# An antibody Fv against a cytochrome c oxidase subunit

The target was a cytochrome c oxidase subunit: MSEETPLRTVGFDARFPNQNQTKHCWQSYVDYHKCINAKGEDFEPCKVFFKTYSALCPVDWVEKWDGQREAGKFAGDLN

The starting Fv, numbered sequentially along each chain, was: VH: EVQLVESGGGLVQPGGSLRLSCAASGYTFSSQQMNWVRQAPGKGLEWVGMIFIEYDVTRYNQKFKDRFTISVDKSKNTLYLQMNSLRAEDTAVYYCARDHDGYNFGSFAYWGQGTLVTVSS VL: DIQMTQSPSSLSASVGDRVTITCRASKTILSFLAWYQQKPGKAPKLLIYSASNLQSGVPSRFSGSGSGTDFTLTISSLQPEDFATYYCQQGFKLPLTFGQGTKVEIK

Modelled complex:
Amino acid sequence: MSEETPLRTVGFDARFPNQNQTKHCWQSYVDYHKCINAKGEDFEPCKVFFKTYSALCPVDWVEKWDGQREAGKFAGDLN
Amino acid sequence: EVQLVESGGGLVQPGGSLRLSCAASGYTFSSQQMNWVRQAPGKGLEWVGMIFIEYDVTRYNQKFKDRFTISVDKSKNTLYLQMNSLRAEDTAVYYCARDHDGYNFGSFAYWGQGTLVTVSS
Amino acid sequence: DIQMTQSPSSLSASVGDRVTITCRASKTILSFLAWYQQKPGKAPKLLIYSASNLQSGVPSRFSGSGSGTDFTLTISSLQPEDFATYYCQQGFKLPLTFGQGTKVEIK
């Protein structure tokens, strides 16, 4: 009892946060466009989603998705 | 009251390096975005880059990406700009700036007084 | 990169004049547009954010309008302290970009 033994855990993966940030990036991108489609481009509270995806998403992903939306080929449901 | 104070500017030779500091007071770094903006003498404003402090994510104007690095020290409430391989065209006043609030990313409500960097032989 | 083009590059006006400055983005920026005032030797000062919202402490003679690609800053009755350079800036796409500035001078 005087010495702490390292806990052995099955399948511990410290990369969990990276997978969650990718999901947060996508969800925030989708939620921003849903929000402005429903509330209008001037609805300031939608900008919380804009800030989040601007921080979490790689710039080239956002550029790709913006292009897909403009072409009518975006996979996410924006309604 | 929010205050931003830049320091570390000065005269440096081409190819040299310099680190600028921006000390913040009146609030503690947390969910805000901090930016560097520069202005060459007699010229307009140019965005250098930013950090999303909450996520520890930096974004750069691509013309600076390989030479300039943005960082923060939260314990000192201080933003940094490390500038390497300086060129004459980097001569400018460098401002730090904070975004308006949690919704208004990309609008700079608070500015420091600026610090002058002169790159000359 | 989104280019921001201001018009005019300079203008001369008298105290009491109505002044209008325009800013055009090369691609839509929705309403992510800020206006700044800068006097010689000073940092820029935010006037308008989100295209039309007046920053706290800014006189009501300043107003902003527009969305998408075309934006306007209006000073309804120019005052002596309004002689300065004005910049628009888009906040929608990285890199963040500024217009080239509009210098407002005394006539």

All structures and effects on binding were inferred from computed predictions, not measured.

## Light CDR1 and heavy CDR2

The first variant, light F32H, replaced a CDR1 phenylalanine that lay against target Tyr32, Lys47 and Phe50. The predicted interaction was strengthened, and this became the running best. Histidine kept the Phe50 contact and hydrogen-bonded to target Tyr32, while light Ser31 and Ser67 gained bonds to target Glu41. A smaller, polar ring probably suited this partly polar patch.

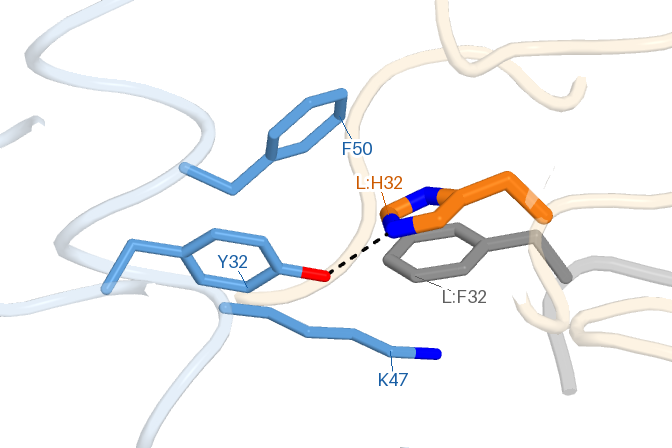
Light F32H beside target Tyr32, Lys47 and Phe50, with the old side chain gray, the new one orange and target residues blue. Only one of the repeated predictions is pictured each time, with dashes for its possible hydrogen bonds; the text follows the consensus of the predictions, so the two can differ.

Heavy F52L changed a CDR2 ring resting on target Ser54 and Ala55. For predicted binding, it was very harmful. No reliable binding arrangement emerged, suggesting that leucine could not replace a broad, flat face against these small helix residues.

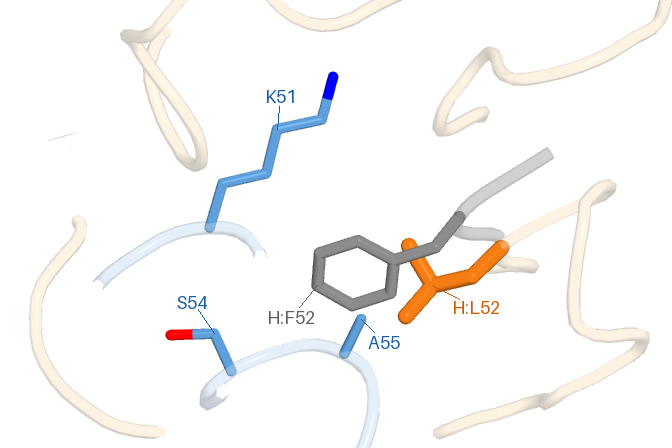
Heavy F52L near target Lys51, Ser54 and Ala55.

Heavy Y103D came with light L30F. Tyr103, in CDR3, only grazed target Glu44, Lys47 and Val48, while Leu30, in CDR1, met target Tyr32 and Glu41. I'd call the pair neutral for predicted binding. Phe30 reached target His33, Ile36 and Glu41, and Asp103 merely brushed Lys47. Neither edit was kept.

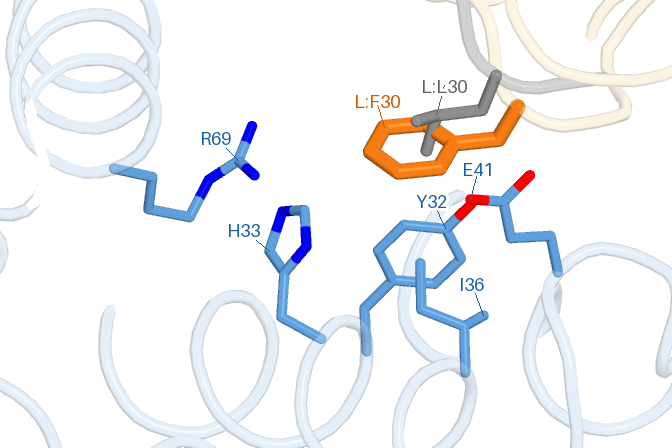
Light L30F among target Tyr32, His33, Ile36, Glu41 and Arg69.

Heavy R59F removed a CDR2 arginine that hydrogen-bonded to the backbone of target Ala55 and Cys57. Predicted affinity declined sharply. The Fv bound in a different orientation, with Phe59 against target Val48. Arginine can donate hydrogen bonds to exposed carbonyls at a helix end, and losing these probably removed an anchor.

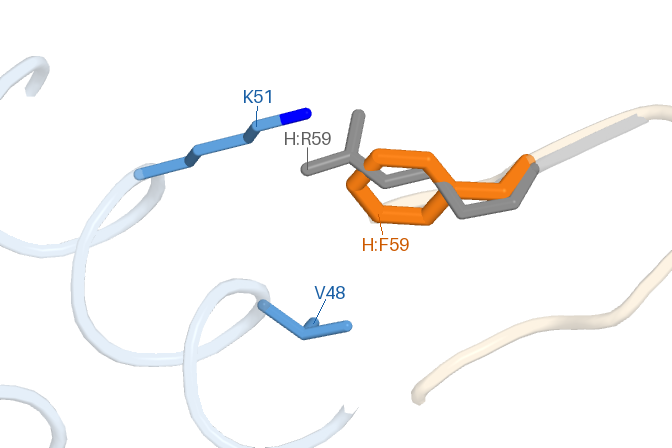
Heavy R59F near target Val48 and Lys51, with the old binder laid onto the new pose.

## Around the target's Glu41, Lys47 and Asp66

Light S31K altered a CDR1 serine bonded to target Glu41 through both backbone and side chain. The modelled interaction was preserved. Lysine lay along Glu41 and formed a salt bridge with target Asp42, perhaps only making up for the lost hydrogen bonds. Serine stayed.

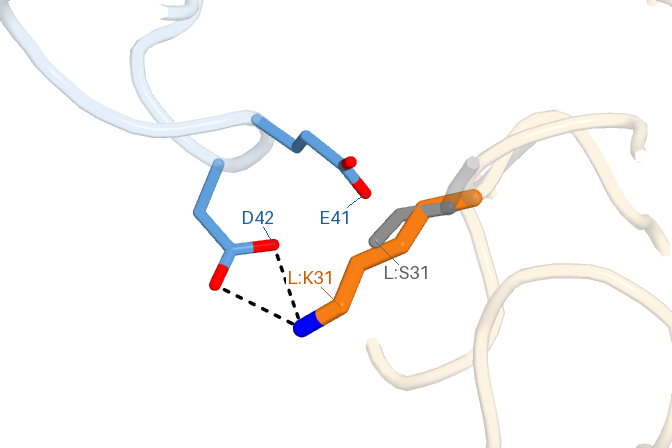
Light S31K beside target Glu41 and Asp42.

Light S50K and G91R were introduced together. Ser50, in CDR2, hydrogen-bonded to target Lys47, and Gly91, in CDR3, sat just within reach of target Phe50. The pair was severely harmful to predicted binding, and the Fv could not be placed with confidence. Crowding or repulsion from Lys47 was plausible, but neither edit could be blamed individually.

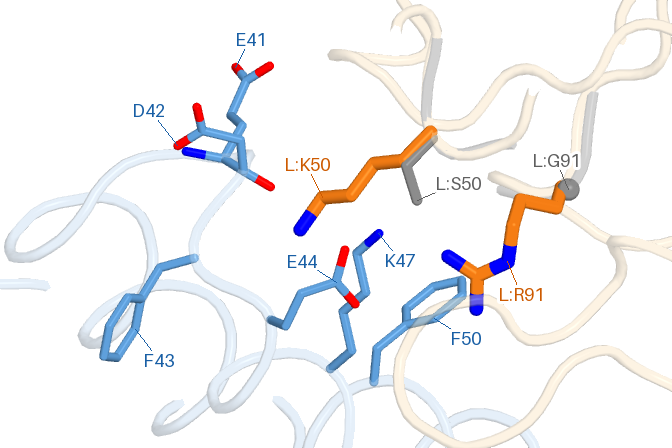
Light S50K and G91R laid onto the earlier design's pose, near target Glu41, Asp42, Glu44, Lys47 and Phe50.

Heavy R59Y and light K93Y replaced the arginine bonded to the target backbone and a CDR3 lysine salt-bridged to target Asp66. I'd call this a heavy loser for predicted binding. No dependable complex was modelled. Given R59F, losing the arginine may have sufficed, though the lysine's share remained unknown.

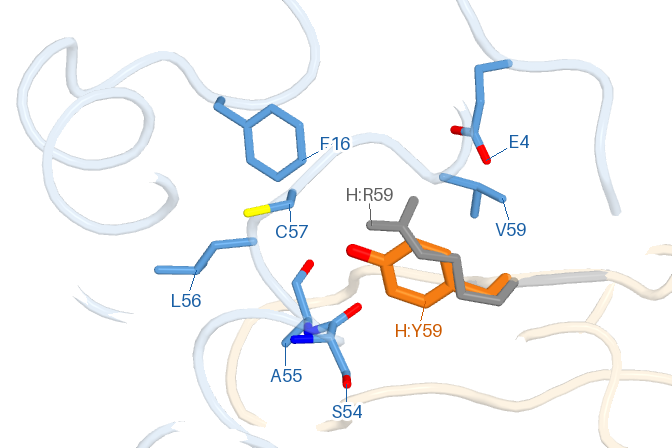
Heavy R59Y laid onto the earlier design's pose, near target Ser54, Ala55, Leu56, Cys57 and Val59.

## Heavy CDR3 and the flanking light loops

Heavy F105W was paired with light S31N. Phe105, in CDR3, lay across target Phe50, Lys51 and Ser54, and Ser31 bonded to target Glu41. Predicted affinity improved, and both edits entered the running best. Tryptophan retained the packing and added a hydrogen bond to Ser54. Asparagine bonded to both Glu41 and target Lys47, and heavy Tyr103 settled against target Glu44 and Lys47. The added polar contacts may have helped, but the credit could not be divided.

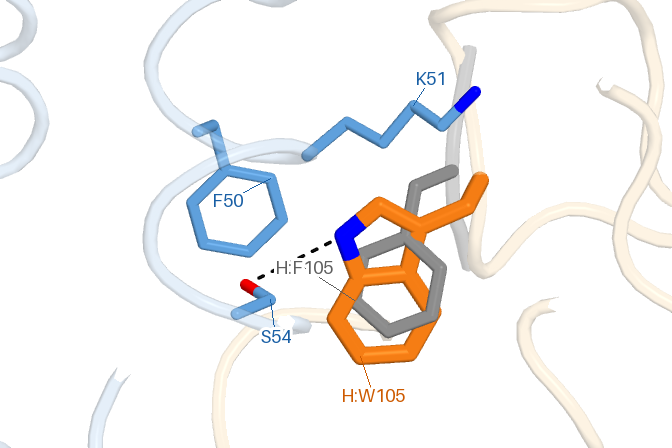
Heavy F105W against target Phe50, Lys51 and Ser54.

Heavy Y103L came with light L30S. Tyr103 now covered target Glu44, Pro45, Lys47 and Val48, while Leu30 rested on target Tyr32. The predicted interaction was weakened. Leu103 retained only Lys47 and Val48, and Ser30 traded the Tyr32 contact for a hydrogen bond to target Glu41. Either loss of nonpolar cover could have been responsible.

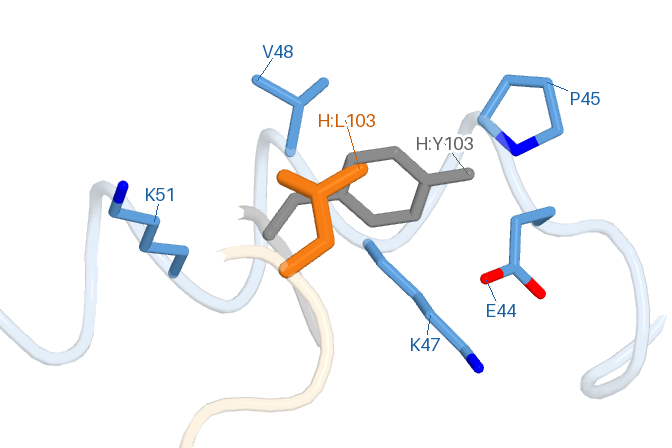
Heavy Y103L beside target Glu44, Pro45, Lys47, Val48 and Lys51.

Heavy Y103K replaced the same tyrosine, while light F92T removed a CDR3 ring lying on target Phe50. For predicted binding, the combination was harmful. Lys103 touched only target Lys47 and Val48, and Thr92 scarcely reached Phe50. Lost aromatic packing or added positive charge near Lys47 could explain the decline.

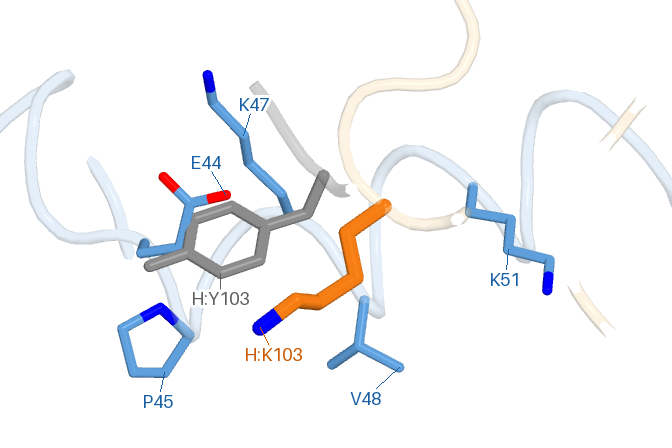
Heavy Y103K beside target Glu44, Pro45, Lys47, Val48 and Lys51.

Light K93R changed the lysine paired with target Asp66. I'd call it neutral for predicted binding. Arginine kept the salt bridge, bonded to target Tyr53 and touched Val62, but its approach to the target's positive Arg69 may have offset those additions. Lysine stayed.

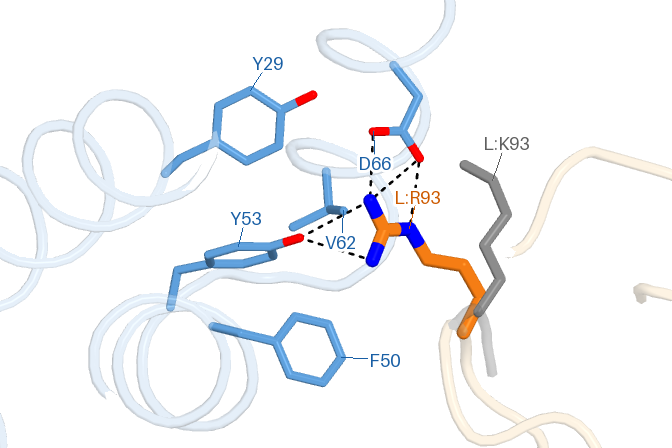
Light K93R among target Tyr29, Phe50, Tyr53, Val62 and Asp66.

Light L30Y and L94F enlarged the leucine on target Tyr32 and a CDR3 leucine that skimmed target Val59. Predicted affinity held steady. Tyr30 met target His33, Ile36 and Glu41 and bonded to Arg69, while Phe94 touched target Ser54. Heavy Gly102 and Trp105 lost their hydrogen bonds to the target, possibly cancelling any benefit. Neither edit was retained.

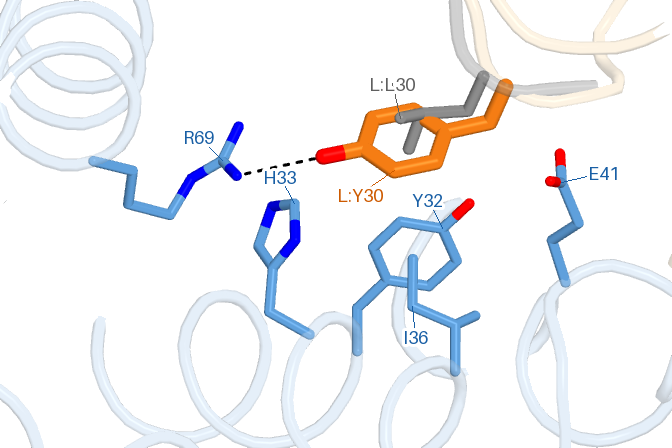
Light L30Y among target Tyr32, His33, Ile36, Glu41 and Arg69.

Heavy Y103S, made alone, removed the ring spanning target Glu44, Pro45, Lys47 and Val48. The modelled interaction was preserved. Serine touched only Val48, so the tyrosine's broad contact apparently contributed little, although it remained in the running best.

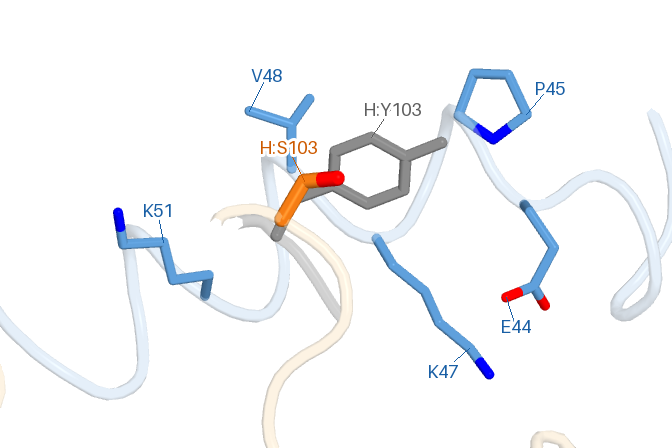
Heavy Y103S beside target Glu44, Pro45, Lys47, Val48 and Lys51.

Heavy Y103L returned with light K93R, altering that tyrosine and the partner of target Asp66. For predicted binding, the pair was inconsequential, and it was not adopted. Leucine again met target Lys47 and Val48, and arginine kept the salt bridge. This tolerance of Leu103 suggested that light L30S had driven the earlier decline, though it was never tested alone.

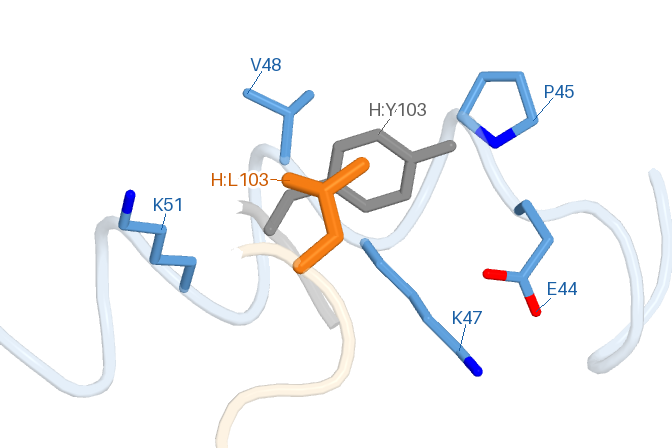
Heavy Y103L near target Glu44, Pro45, Lys47, Val48 and Lys51.

Heavy W105I replaced the tryptophan that covered target Phe50 and Lys51 and bonded to Ser54. I'd call it neutral for predicted binding. Isoleucine kept Phe50 and Lys51 but lost Ser54, implying that nonpolar contact was enough here and that the hydrogen bond was dispensable. Tryptophan stayed.

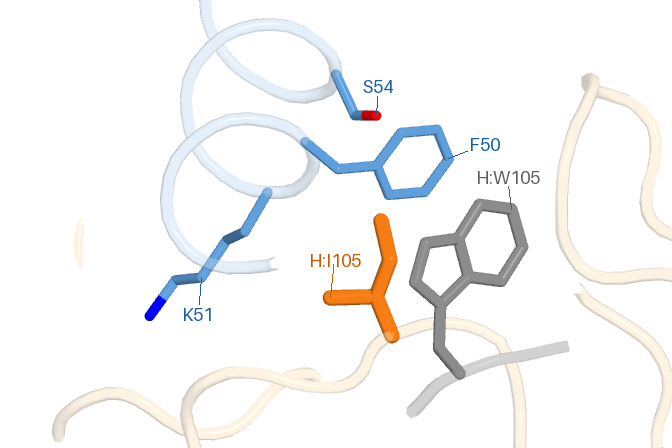
Heavy W105I against target Phe50, Lys51 and Ser54.

## The rim near the target's Glu44 and Val59

Light N53K changed a CDR2 asparagine in faint contact with target Glu44. Predicted affinity held steady, and the edit was set aside. Lysine lay against Glu44 without forming a salt bridge, so the proximity of opposite charges apparently offered little.

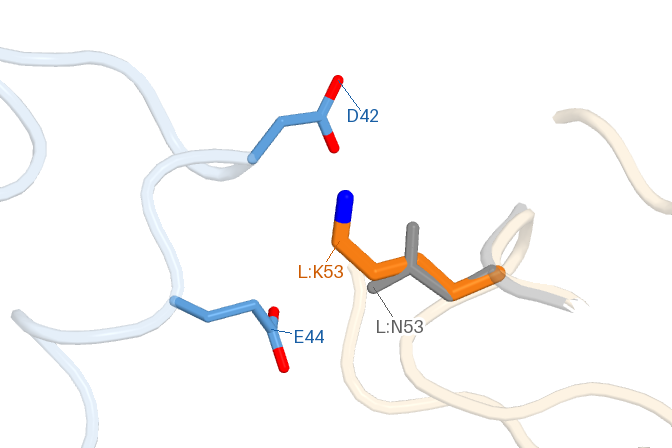
Light N53K near target Asp42 and Glu44.

Heavy I53M, at a CDR2 position without persistent target contact, was combined with light N53K near target Glu44. The predicted interaction was preserved. Methionine also made no lasting contact, and lysine again leaned on Glu44. Neither was carried forward.

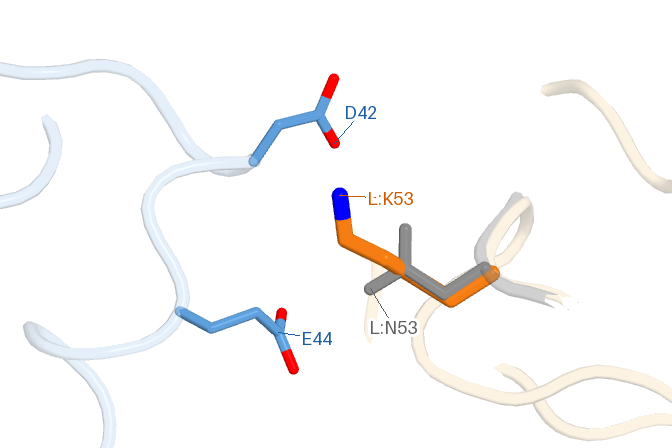
Light N53K, from the paired variant, near target Asp42 and Glu44.

Light L94F alone replaced the leucine skimming target Val59. It was inconsequential for predicted binding and was not kept. Phenylalanine covered target Ser54 and Val59, but heavy Gly102 and light Asn31 lost hydrogen bonds to target Lys51 and Lys47, respectively, perhaps balancing the extra packing.

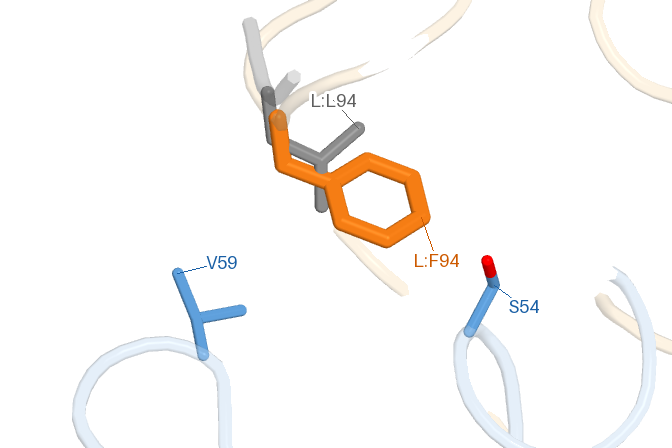
Light L94F beside target Ser54 and Val59.

## What the target wants from a binder

The best design carried light F32H, light S31N and heavy F105W. Its interface was modelled with confidence, and its predicted binding was far better than that of the starting Fv.

Its sequence was: VH: EVQLVESGGGLVQPGGSLRLSCAASGYTFSSQQMNWVRQAPGKGLEWVGMIFIEYDVTRYNQKFKDRFTISVDKSKNTLYLQMNSLRAEDTAVYYCARDHDGYNWGSFAYWGQGTLVTVSS VL: DIQMTQSPSSLSASVGDRVTITCRASKTILNHLAWYQQKPGKAPKLLIYSASNLQSGVPSRFSGSGSGTDFTLTISSLQPEDFATYYCQQGFKLPLTFGQGTKVEIK

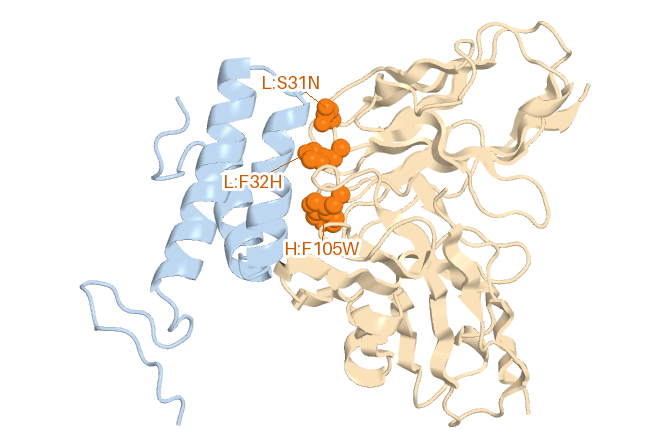
The final complex, with the target pale blue, the binder pale orange and side chains differing from the start as orange spheres.

The predictions favored an aromatic ring at heavy 52 against target Ser54 and Ala55, and arginine at heavy 59 to engage the nearby backbone. At light 32 they preferred histidine, able both to pack on target Phe50 and to bond to Tyr32. Heavy 105 suited a large hydrophobic side chain over target Phe50 and Lys51. Heavy Ser31, Gln33, Glu54 and Gly102 surrounded that lysine with polar partners, though none was varied.

Less certainly, the predictions favored asparagine at light 31 between target Glu41 and Lys47, a sizeable nonpolar or aromatic residue at light 30, phenylalanine at light 92, and lysine or arginine at light 93 facing target Asp66. Heavy 103 was permissive, and extra contacts from light 53 or 94 brought no predicted gain.

The changes to avoid were leucine at heavy 52, aromatic rings in place of heavy Arg59, and long, positive side chains introduced together at light 50 and 91.